Researcher: The target is a TLDc domain-containing protein from Entamoeba: MGKVHSFPLRKDPFSQLLQWSELTTSQLVFDSDTDGEDQDRFLQCILKKENLYVIVIDEFDTIFGIYLHYPLMSPFKYPRDPQHFIFSMKKKNKQEFIRFLPKQTSLNKSLKGVNNNKNCLFICGDDSVCIWNSRYKKSYIWEPMRVYEMKENKEINGTEYPNLHNLFSIQRIIVIQMK

The starting minibinder is: MSRARYRVTRRVSETENYTVTTTTYTNLDTGEEDTLRLLQLTAAGRERRRRFRRERGLDPDADDDVIFLFSRRRR

Structure prediction before any mutation:
């Protein structure tokens, strides 16, 4: 049996995203650096699209997010999504790829916008993750183990702010559609 | 077959906000294609990023971050 020579591709976090989704093609659908952080723009870019990675980079260069298998058909209502999960890709100085599956009681708690609060871009996991427009500064992660199979908050972003309850500002949001 | 042979092709295209460099690696033995797209901001994209980052109190001239999109197509 011959040896398959792997040519040097730059290793990047998106290889793991291909593997977790079991899909092979990626496309950029949103980038807060070029689209801004308005809730309406964000929701407009992601509505009715399946197989989305919503990737958050915070002010500490921590990288985490949520995978949505089923599309968000209404901006303010959770879809039922048995295949969604949250994940971490980088905590502080360490690249580490971990995903956390939703509890069976939480399959309808993936991601939605918030109807009467345009300063919140979206919430995940029954508001255990709340991502605010950076003009209001602080997003948070609070008790995601209520929704996801995991032990503690810091498994998502590695925060060392016990007195701040995992508060952080967003550096960039990127949404990738898989196909 | 005891060795893999690859064809490497590269194309550059441009959108309003990104210059896209697409590199495709084709395994000549299997027909499998790996495509890497490197998205770099255009001048217009950098101006948008600068404006949005200023609004957020972030460094508008921070290091260029590039986006890599990887695709694999099997035959």
């Amino acid at each position: 049996m011959g040896k398959v020579h792997s040519f040097p591709l730059r290793k990047d976090p998106f290889s793991q995203l291909l593997q977790w989704s079991e899909l092979t093609t990626s496309q950029l659908v949103f980038d807060s650096d070029t689209d801004g952080e308005d809730q309406d723009r964000f929701l407009q870019c992601i509505l009715k699209k399946e197989n989305l990675y919503v990737i958050v980079i915070d002010e500490f260069d921590t990288i985490f997010g949520i995978y949505l298998h089923y599309p968000l058909m209404s901006p303010f209502k959770y879809p039922r999504d048995p295949q969604h999960f949250i994940f971490s890709m980088k905590k502080k100085n360490k690249q580490e790829f971990i995903r956390f599956l939703p509890k069976q009681t939480s399959l309808n708690k993936s991601l939605k916008g918030v109807n009467n609060n345009k300063n919140c871009l979206f919430i995940c996991g029954d508001d255990s993750v709340c991502i605010w427009n950076s003009r209001y500064k602080k997003s948070y992660i609070w008790e995601p183990m209520r929704v996801y199979e995991m032990k503690e908050n810091k498994e998502i972003n590695g925060t060392e702010y016990p007195n701040l309850h995992n508060l952080f500002s967003i550096q960039r949001i990127i949404v990738i559609q898989m196909k | 077959m005891s060795r893999a042979r690859y064809r490497v092709t590269r194309r550059v295209s441009e959108t309003e906000n990104y210059t896209v460099t697409t590199t495709t690696y084709t395994n000549l033995d299997t027909g499998e294609e790996d495509t890497l797209r490197l998205l770099q901001l255009t001048a217009a994209g950098r101006e948008r990023r600068r404006r949005f980052r200023r609004e957020r109190g972030l460094d508008p001239d921070a290091d260029d971050d590039v986006i890599f999109l990887f695709s694999r197509r099997r035959r």

Modeller: All structures and binding changes here are computational predictions, not laboratory measurements.

Researcher: The first mutant swaps binder Asp34 to Glu and Phe68 to Met. Asp34, in strand 3, grazes target Phe7 and Leu9; Phe68, in strand 4, rests on target Phe14. What is the expected effect?

Modeller: Binding is expected to improve, making this the running best. Glu34 lies against target Phe7, while Met68 only brushes Asp12 and Phe14. Glutamate's extra reach may help, but neither swap is isolated.

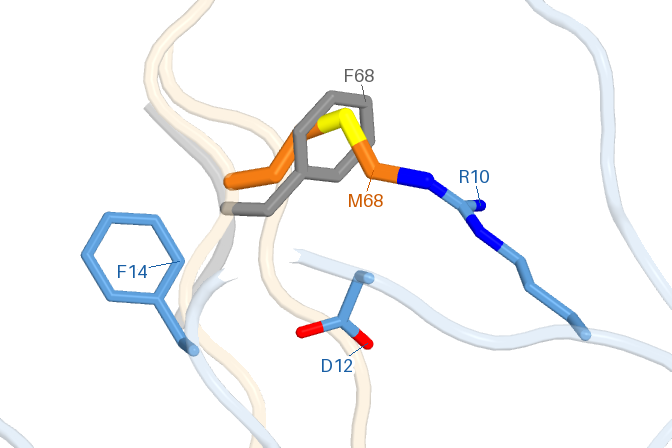
Phe68 to Met near target Arg10, Asp12 and Phe14, with the old side chain gray, the new orange and target residues blue. Only one of the repeated predictions is pictured each time, with dashes for its possible hydrogen bonds; a bond that most other predictions lack is treated as absent in the text.

Researcher: Would swapping that lightly touching Met68 to Lys destabilise the complex?

Modeller: Yes, it is likely much less stable, so Met68 stays. Lys68 still skims target Phe14, and the contacts don't explain so large a drop.

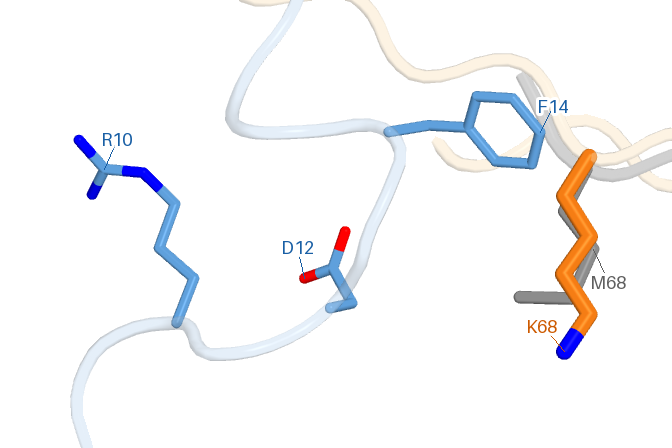
Met68 to Lys near target Arg10, Asp12 and Phe14.

Researcher: How does binding shift with Phe52 to His, Arg54 to Gln and Met68 to Ile? In the helix, Phe52 covers target Thr34, Asp35 and Gly36, and Arg54 grazes Arg135.

Modeller: Predicted binding shifts downward. His52 moves toward target Gly36 and Glu37, Gln54 has no lasting contact, and Ile68 meets Ser6 and Leu9. Binder Arg49 and Arg56 lose their salt bridges to target Asp33, possibly weakening the hold on that acidic loop.

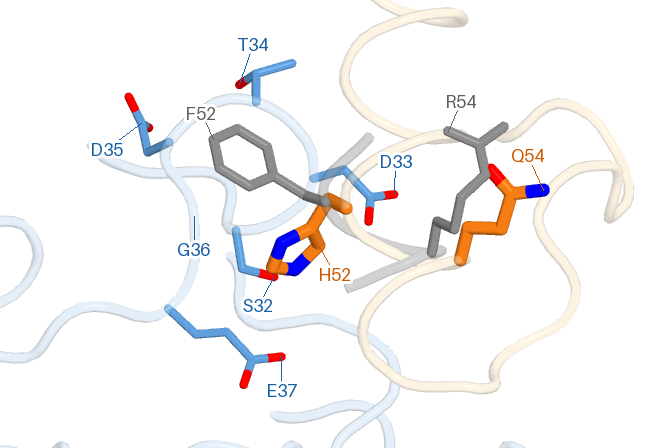
Phe52 to His and Arg54 to Gln, with target Ser32 through Glu37.

Researcher: What should Tyr6 to Leu, Asp64 to Ser and Phe70 to Tyr do? Tyr6, in strand 1, brushes target Phe7, and loop residue Asp64 has no steady partner. Phe70, in strand 4, contacts target Phe7, Asp12, Leu18 and Ser26.

Modeller: They are expected to enhance binding, and all join the running best. Leu6 sits on target Pro8, and Ser64 hydrogen-bonds to Asp33. Tyr70 lies against target Arg10, Phe14 and Ser15 and hydrogen-bonds to Asp12. A ring with a hydroxyl plausibly suits this partly polar patch, though the swaps share the credit.

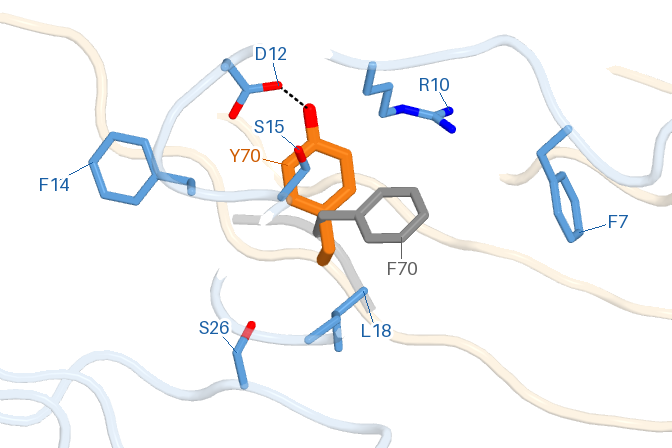
Phe70 to Tyr among target Phe7, Arg10, Asp12, Phe14, Ser15, Leu18 and Ser26.

Researcher: Would Thr21 to Ile, Glu55 to Arg and Met68 to Lys destabilise it? Thr21, in strand 2, makes no steady contact, helical Glu55 grazes target Arg135, and Met68 now presses on Asp12 and Phe14.

Modeller: No, stability likely stays about the same, and the running best stands. Ile21 remains unengaged, and Arg55 grazes target Arg135. Lys68 forms a salt bridge with target Asp12, perhaps offsetting Ser64's lost hydrogen bond. Lysine's earlier penalty seems to depend on context.

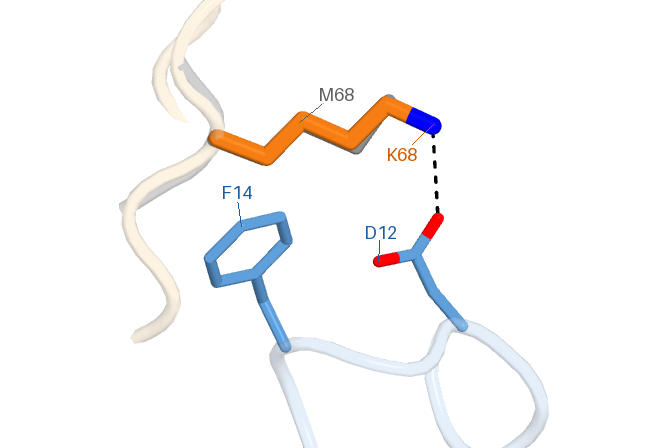
Met68 to Lys beside target Asp12 and Phe14.

Researcher: Which way does binding go with Arg3 to Ser, Tyr18 to Lys and Phe52 to Tyr? Arg3, in a loop, brushes target Val4. Tyr18, in strand 2, rests on target Leu28 and hydrogen-bonds to Asp31 and Thr34. Phe52 covers target Thr34 through Gly36.

Modeller: Sharply downward in the prediction, which cannot place the binder reliably. Losing Tyr18's ring and hydroxyl is a plausible cause, but the other swaps could contribute.

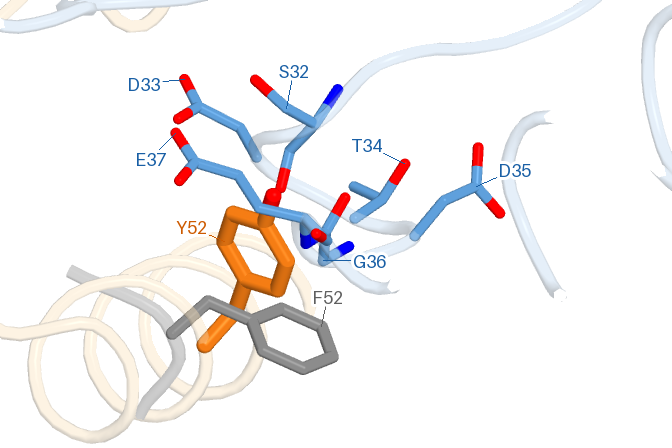
Phe52 to Tyr, overlaid on the earlier pose, with target Ser32 through Glu37.

Researcher: What is expected from Arg3 to Met, Glu55 to Met and Met68 to Leu, at positions touching target Val4, Arg135, and Asp12 and Phe14, respectively?

Modeller: Greatly diminished binding is expected. Met3 finds no partner, Met55 grazes target Arg135, and Leu68 only skims Asp12 and Phe14. Binder Ser64 and Ile67 also lose contacts with target Asp33 and Arg172. Looser packing may contribute, with no single swap clearly responsible.

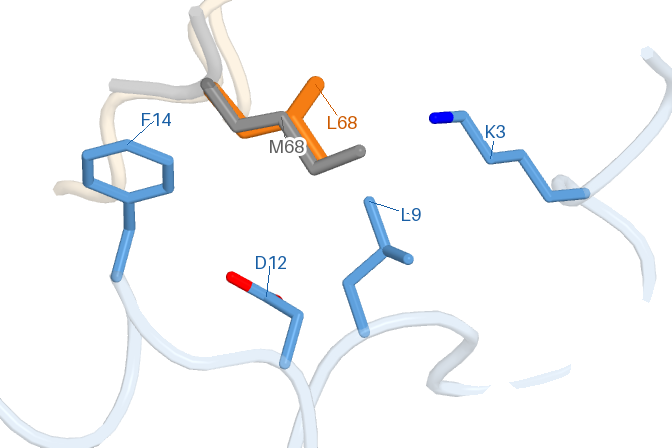
Met68 to Leu near target Lys3, Leu9, Asp12 and Phe14.

Researcher: Would Leu6 to Tyr with Glu55 to Arg destabilise the complex? Leu6 sits on target Pro8, and Glu55 still grazes Arg135.

Modeller: Yes, it is likely destabilised. Tyr6 merely brushes target Lys3 and Val4, Arg55 makes a backbone hydrogen bond with Arg135, and binder Tyr70 loses its bond to target Asp12. The smaller leucine may fit better against the proline.

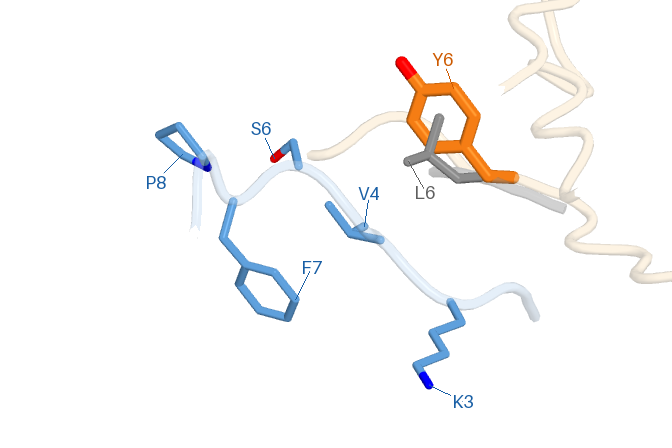
Leu6 to Tyr near target Lys3, Val4, Ser6, Phe7 and Pro8.

Researcher: Does binding shift with Arg48 to Lys and Met68 to Lys? Helical Arg48 touches target Thr34 and hydrogen-bonds to its backbone; Met68 rests on Asp12 and Phe14.

Modeller: Predicted binding hardly shifts, so neither is kept. Lys48 retains the contact without the hydrogen bond, while Lys68 pairs with target Asp12 and lies on Phe14. Gains and losses may cancel.

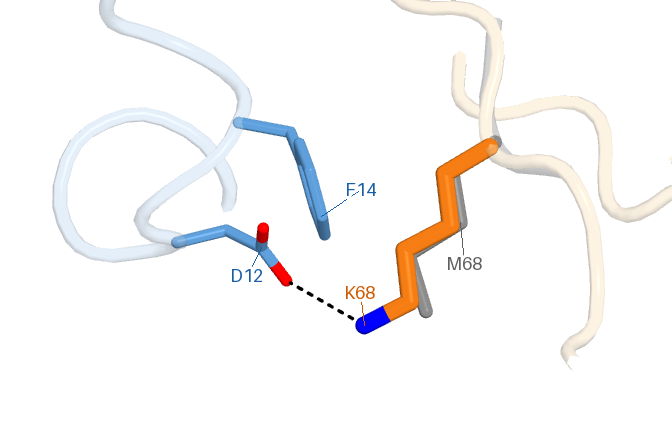
Met68 to Lys with target Asp12 and Phe14.

Researcher: What is the expected effect of Glu55 to Arg, Asp65 to Met and Met68 to Lys? Positions 55 and 68 start as before, and loop residue Asp65 makes a backbone hydrogen bond with target Arg172.

Modeller: Enhanced binding is expected, and this becomes the running best. Met65 keeps that bond and settles against target Phe14, Ile57 and Ile63. Arg55's backbone bonds to target Arg135, and Lys68 rests on Phe14. The other swaps appeared together earlier without a gain, so methionine covering a hydrophobic patch is the likeliest explanation.

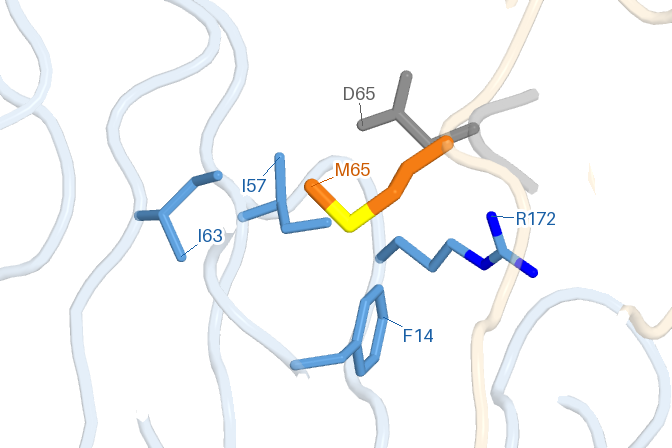
Asp65 to Met with target Phe14, Ile57, Ile63 and Arg172.

Researcher: Would Ala44 to Glu destabilise the complex? This helical alanine has no regular target contact.

Modeller: No, stability is likely about the same, and Ala44 stays. Glu44 finds no partner either, so its charge probably matters little.

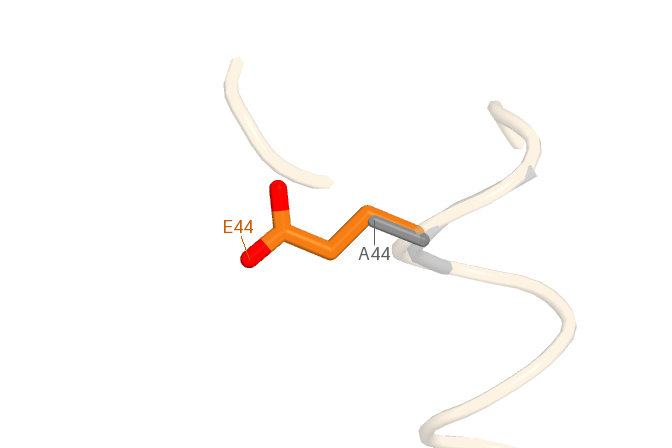
Ala44 to Glu, with no target residue close enough to draw.

Researcher: How does binding shift with Arg48 to Trp and Tyr70 to Glu? Arg48 now grazes target Asp33 and Thr34. Tyr70 contacts target Phe7, Phe14, Ser15 and Leu18, and hydrogen-bonds to Asp12 and Ser26.

Modeller: It shifts downward in the prediction, and the binder docks differently. Trp48 lands on target Pro162, Asn163 and Leu164, while Glu70 loses steady contact. A carboxylate probably suits the hydrophobic residues and Asp12 poorly, though tryptophan may also encourage the move.

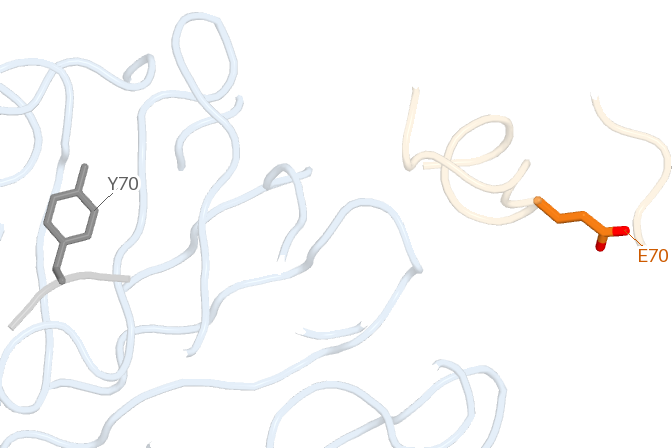
Tyr70 to Glu, with the old binder overlaid on the new pose and no target residue close enough to draw.

Researcher: What should Glu32 to Asp do? Glu32, in strand 3, has no lasting partner.

Modeller: It is expected to enhance binding, and joins the running best. Asp32 hydrogen-bonds to target Ser6 and lies against Phe7, while binder Glu34 regains a salt bridge with target Arg10. The charge is unchanged, so the shorter side chain probably positions it better.

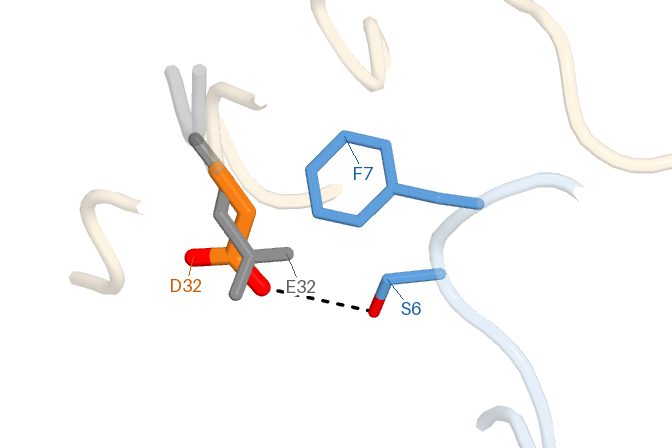
Glu32 to Asp beside target Ser6 and Phe7.

Researcher: Would Tyr18 to Val with Arg48 to His destabilise the complex? Tyr18 still holds target Leu28, Asp31 and Thr34, and Arg48 brushes Asp33 and Thr34.

Modeller: Yes, it is likely less stable. His48 hydrogen-bonds to target Thr34's backbone, but Val18 has no steady contact. Valine presumably lacks the reach and hydroxyl this site favors.

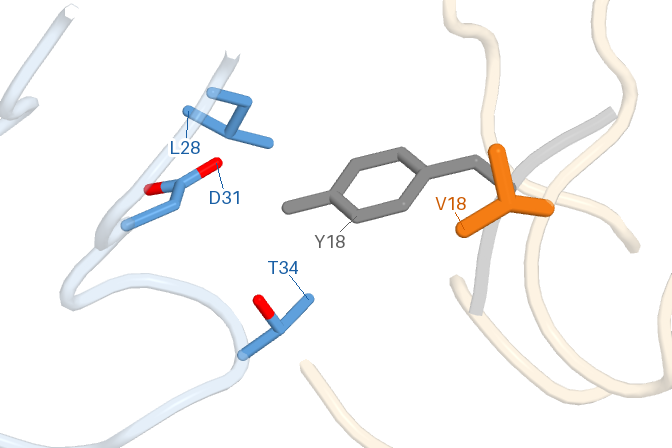
Tyr18 to Val near target Leu28, Asp31 and Thr34.

Researcher: How does binding shift with that same Tyr18 to Gly, plus Leu58 to Val? Leu58, in a loop, skims target Ile170 and Gln171.

Modeller: Predicted binding falls steeply, with no dependable placement of the binder. Glycine removes the side chain and may loosen the strand. Every mutant replacing Tyr18 fares worse, although each carries other swaps.

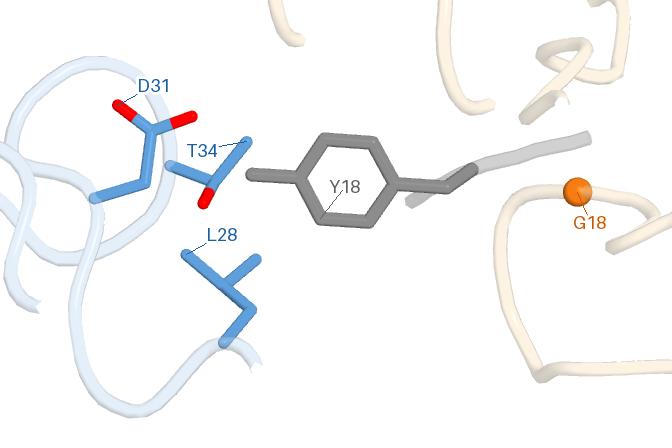
Tyr18 to Gly, overlaid on the earlier pose, with target Leu28, Asp31 and Thr34.

Researcher: What is expected from Phe52 to Leu, Arg53 to Gln and Ser71 to Asp? Phe52 covers target Thr34 through Gly36, its neighbour Arg53 grazes Asp33 and Gln171, and Ser71, in strand 4, hydrogen-bonds to Thr25.

Modeller: Little effect is expected, so the running best stands. Leu52 still touches target Thr34 and Gly36, Gln53 disengages, and Asp71 hydrogen-bonds to Ser26. Leucine seems to preserve enough of the ring's packing.

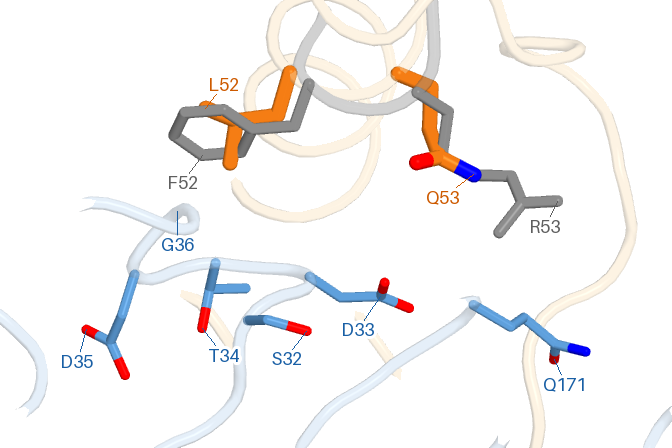
Phe52 to Leu and Arg53 to Gln, with target Ser32 through Gly36 and Gln171.

Researcher: Would Tyr25 to Gln, Glu34 to Gln and Tyr70 to Pro destabilise the complex? Tyr25, in strand 2, and Glu34 both touch target Phe7 and Arg10, Glu34 with a salt bridge. Tyr70 spans target Arg10, Asp12, Phe14, Ser15, Leu18 and Ser26.

Modeller: Yes, it is likely destabilised. Gln25 moves to target Pro8, and Gln34 to Leu9, losing the salt bridge. Pro70 keeps some packing but loses the hydrogen bond to target Asp12 and, lacking an amide hydrogen, part of the backbone bonding with Ser26. Any of these could contribute.

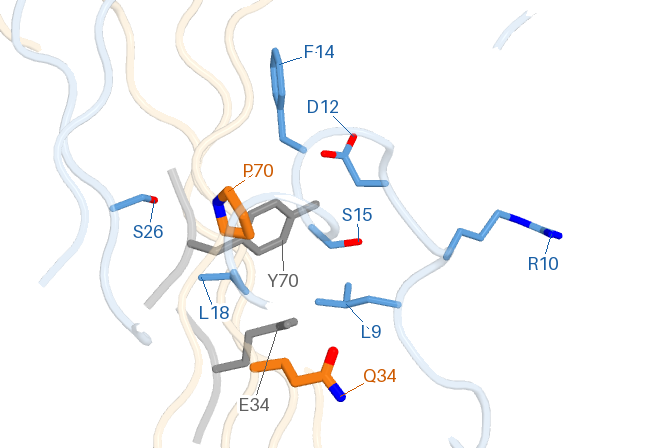
Tyr70 to Pro and Glu34 to Gln, with target Leu9, Arg10, Asp12, Phe14, Ser15, Leu18 and Ser26.

Researcher: Which design is best overall?

Modeller: The one completed by Glu32 to Asp, predicted to bind far better than the start: MSRARLRVTRRVSETENYTVTTTTYTNLDTGDEETLRLLQLTAAGRERRRRFRRRRGLDPDADSMVIKLYSRRRR

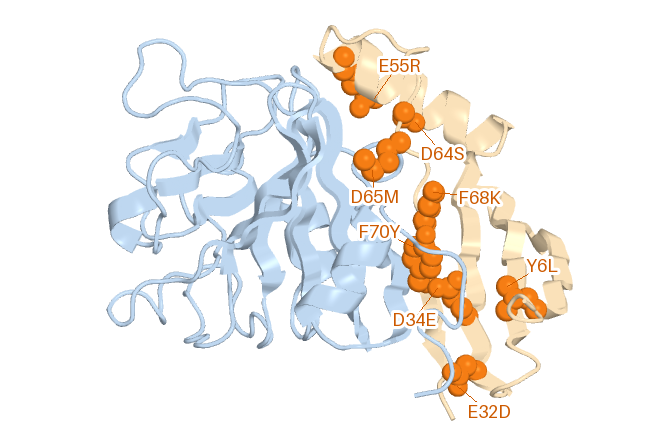
The final complex, with the target pale blue, the binder pale orange and changed side chains as orange spheres.

Researcher: What does this target want from a binder?

Modeller: The predictions favor binder strand 4 pairing with target Thr24 and Ser26, with Tyr70 covering Phe14 and Leu18 and bonding to Asp12. They favor another tyrosine at binder position 18, reaching target Leu28, Asp31 and Thr34, and hydrophobic Met65 and Ile67 around target Phe14.

On the binder's helix, Phe or Leu at 52 suits the target's acidic loop, with Arg49 and Arg56 pairing with Asp33 and Glu37. Near the target's N-terminus, the favored binder residues are Leu6 on Pro8, a short Asp32 by Ser6, and Glu34 opposite Arg10.

The predictions argue against replacing Tyr18 or putting Glu or Pro at 70, though that evidence comes from combined swaps. Position 68 depends on its surroundings, so a salt bridge there promises no gain by itself.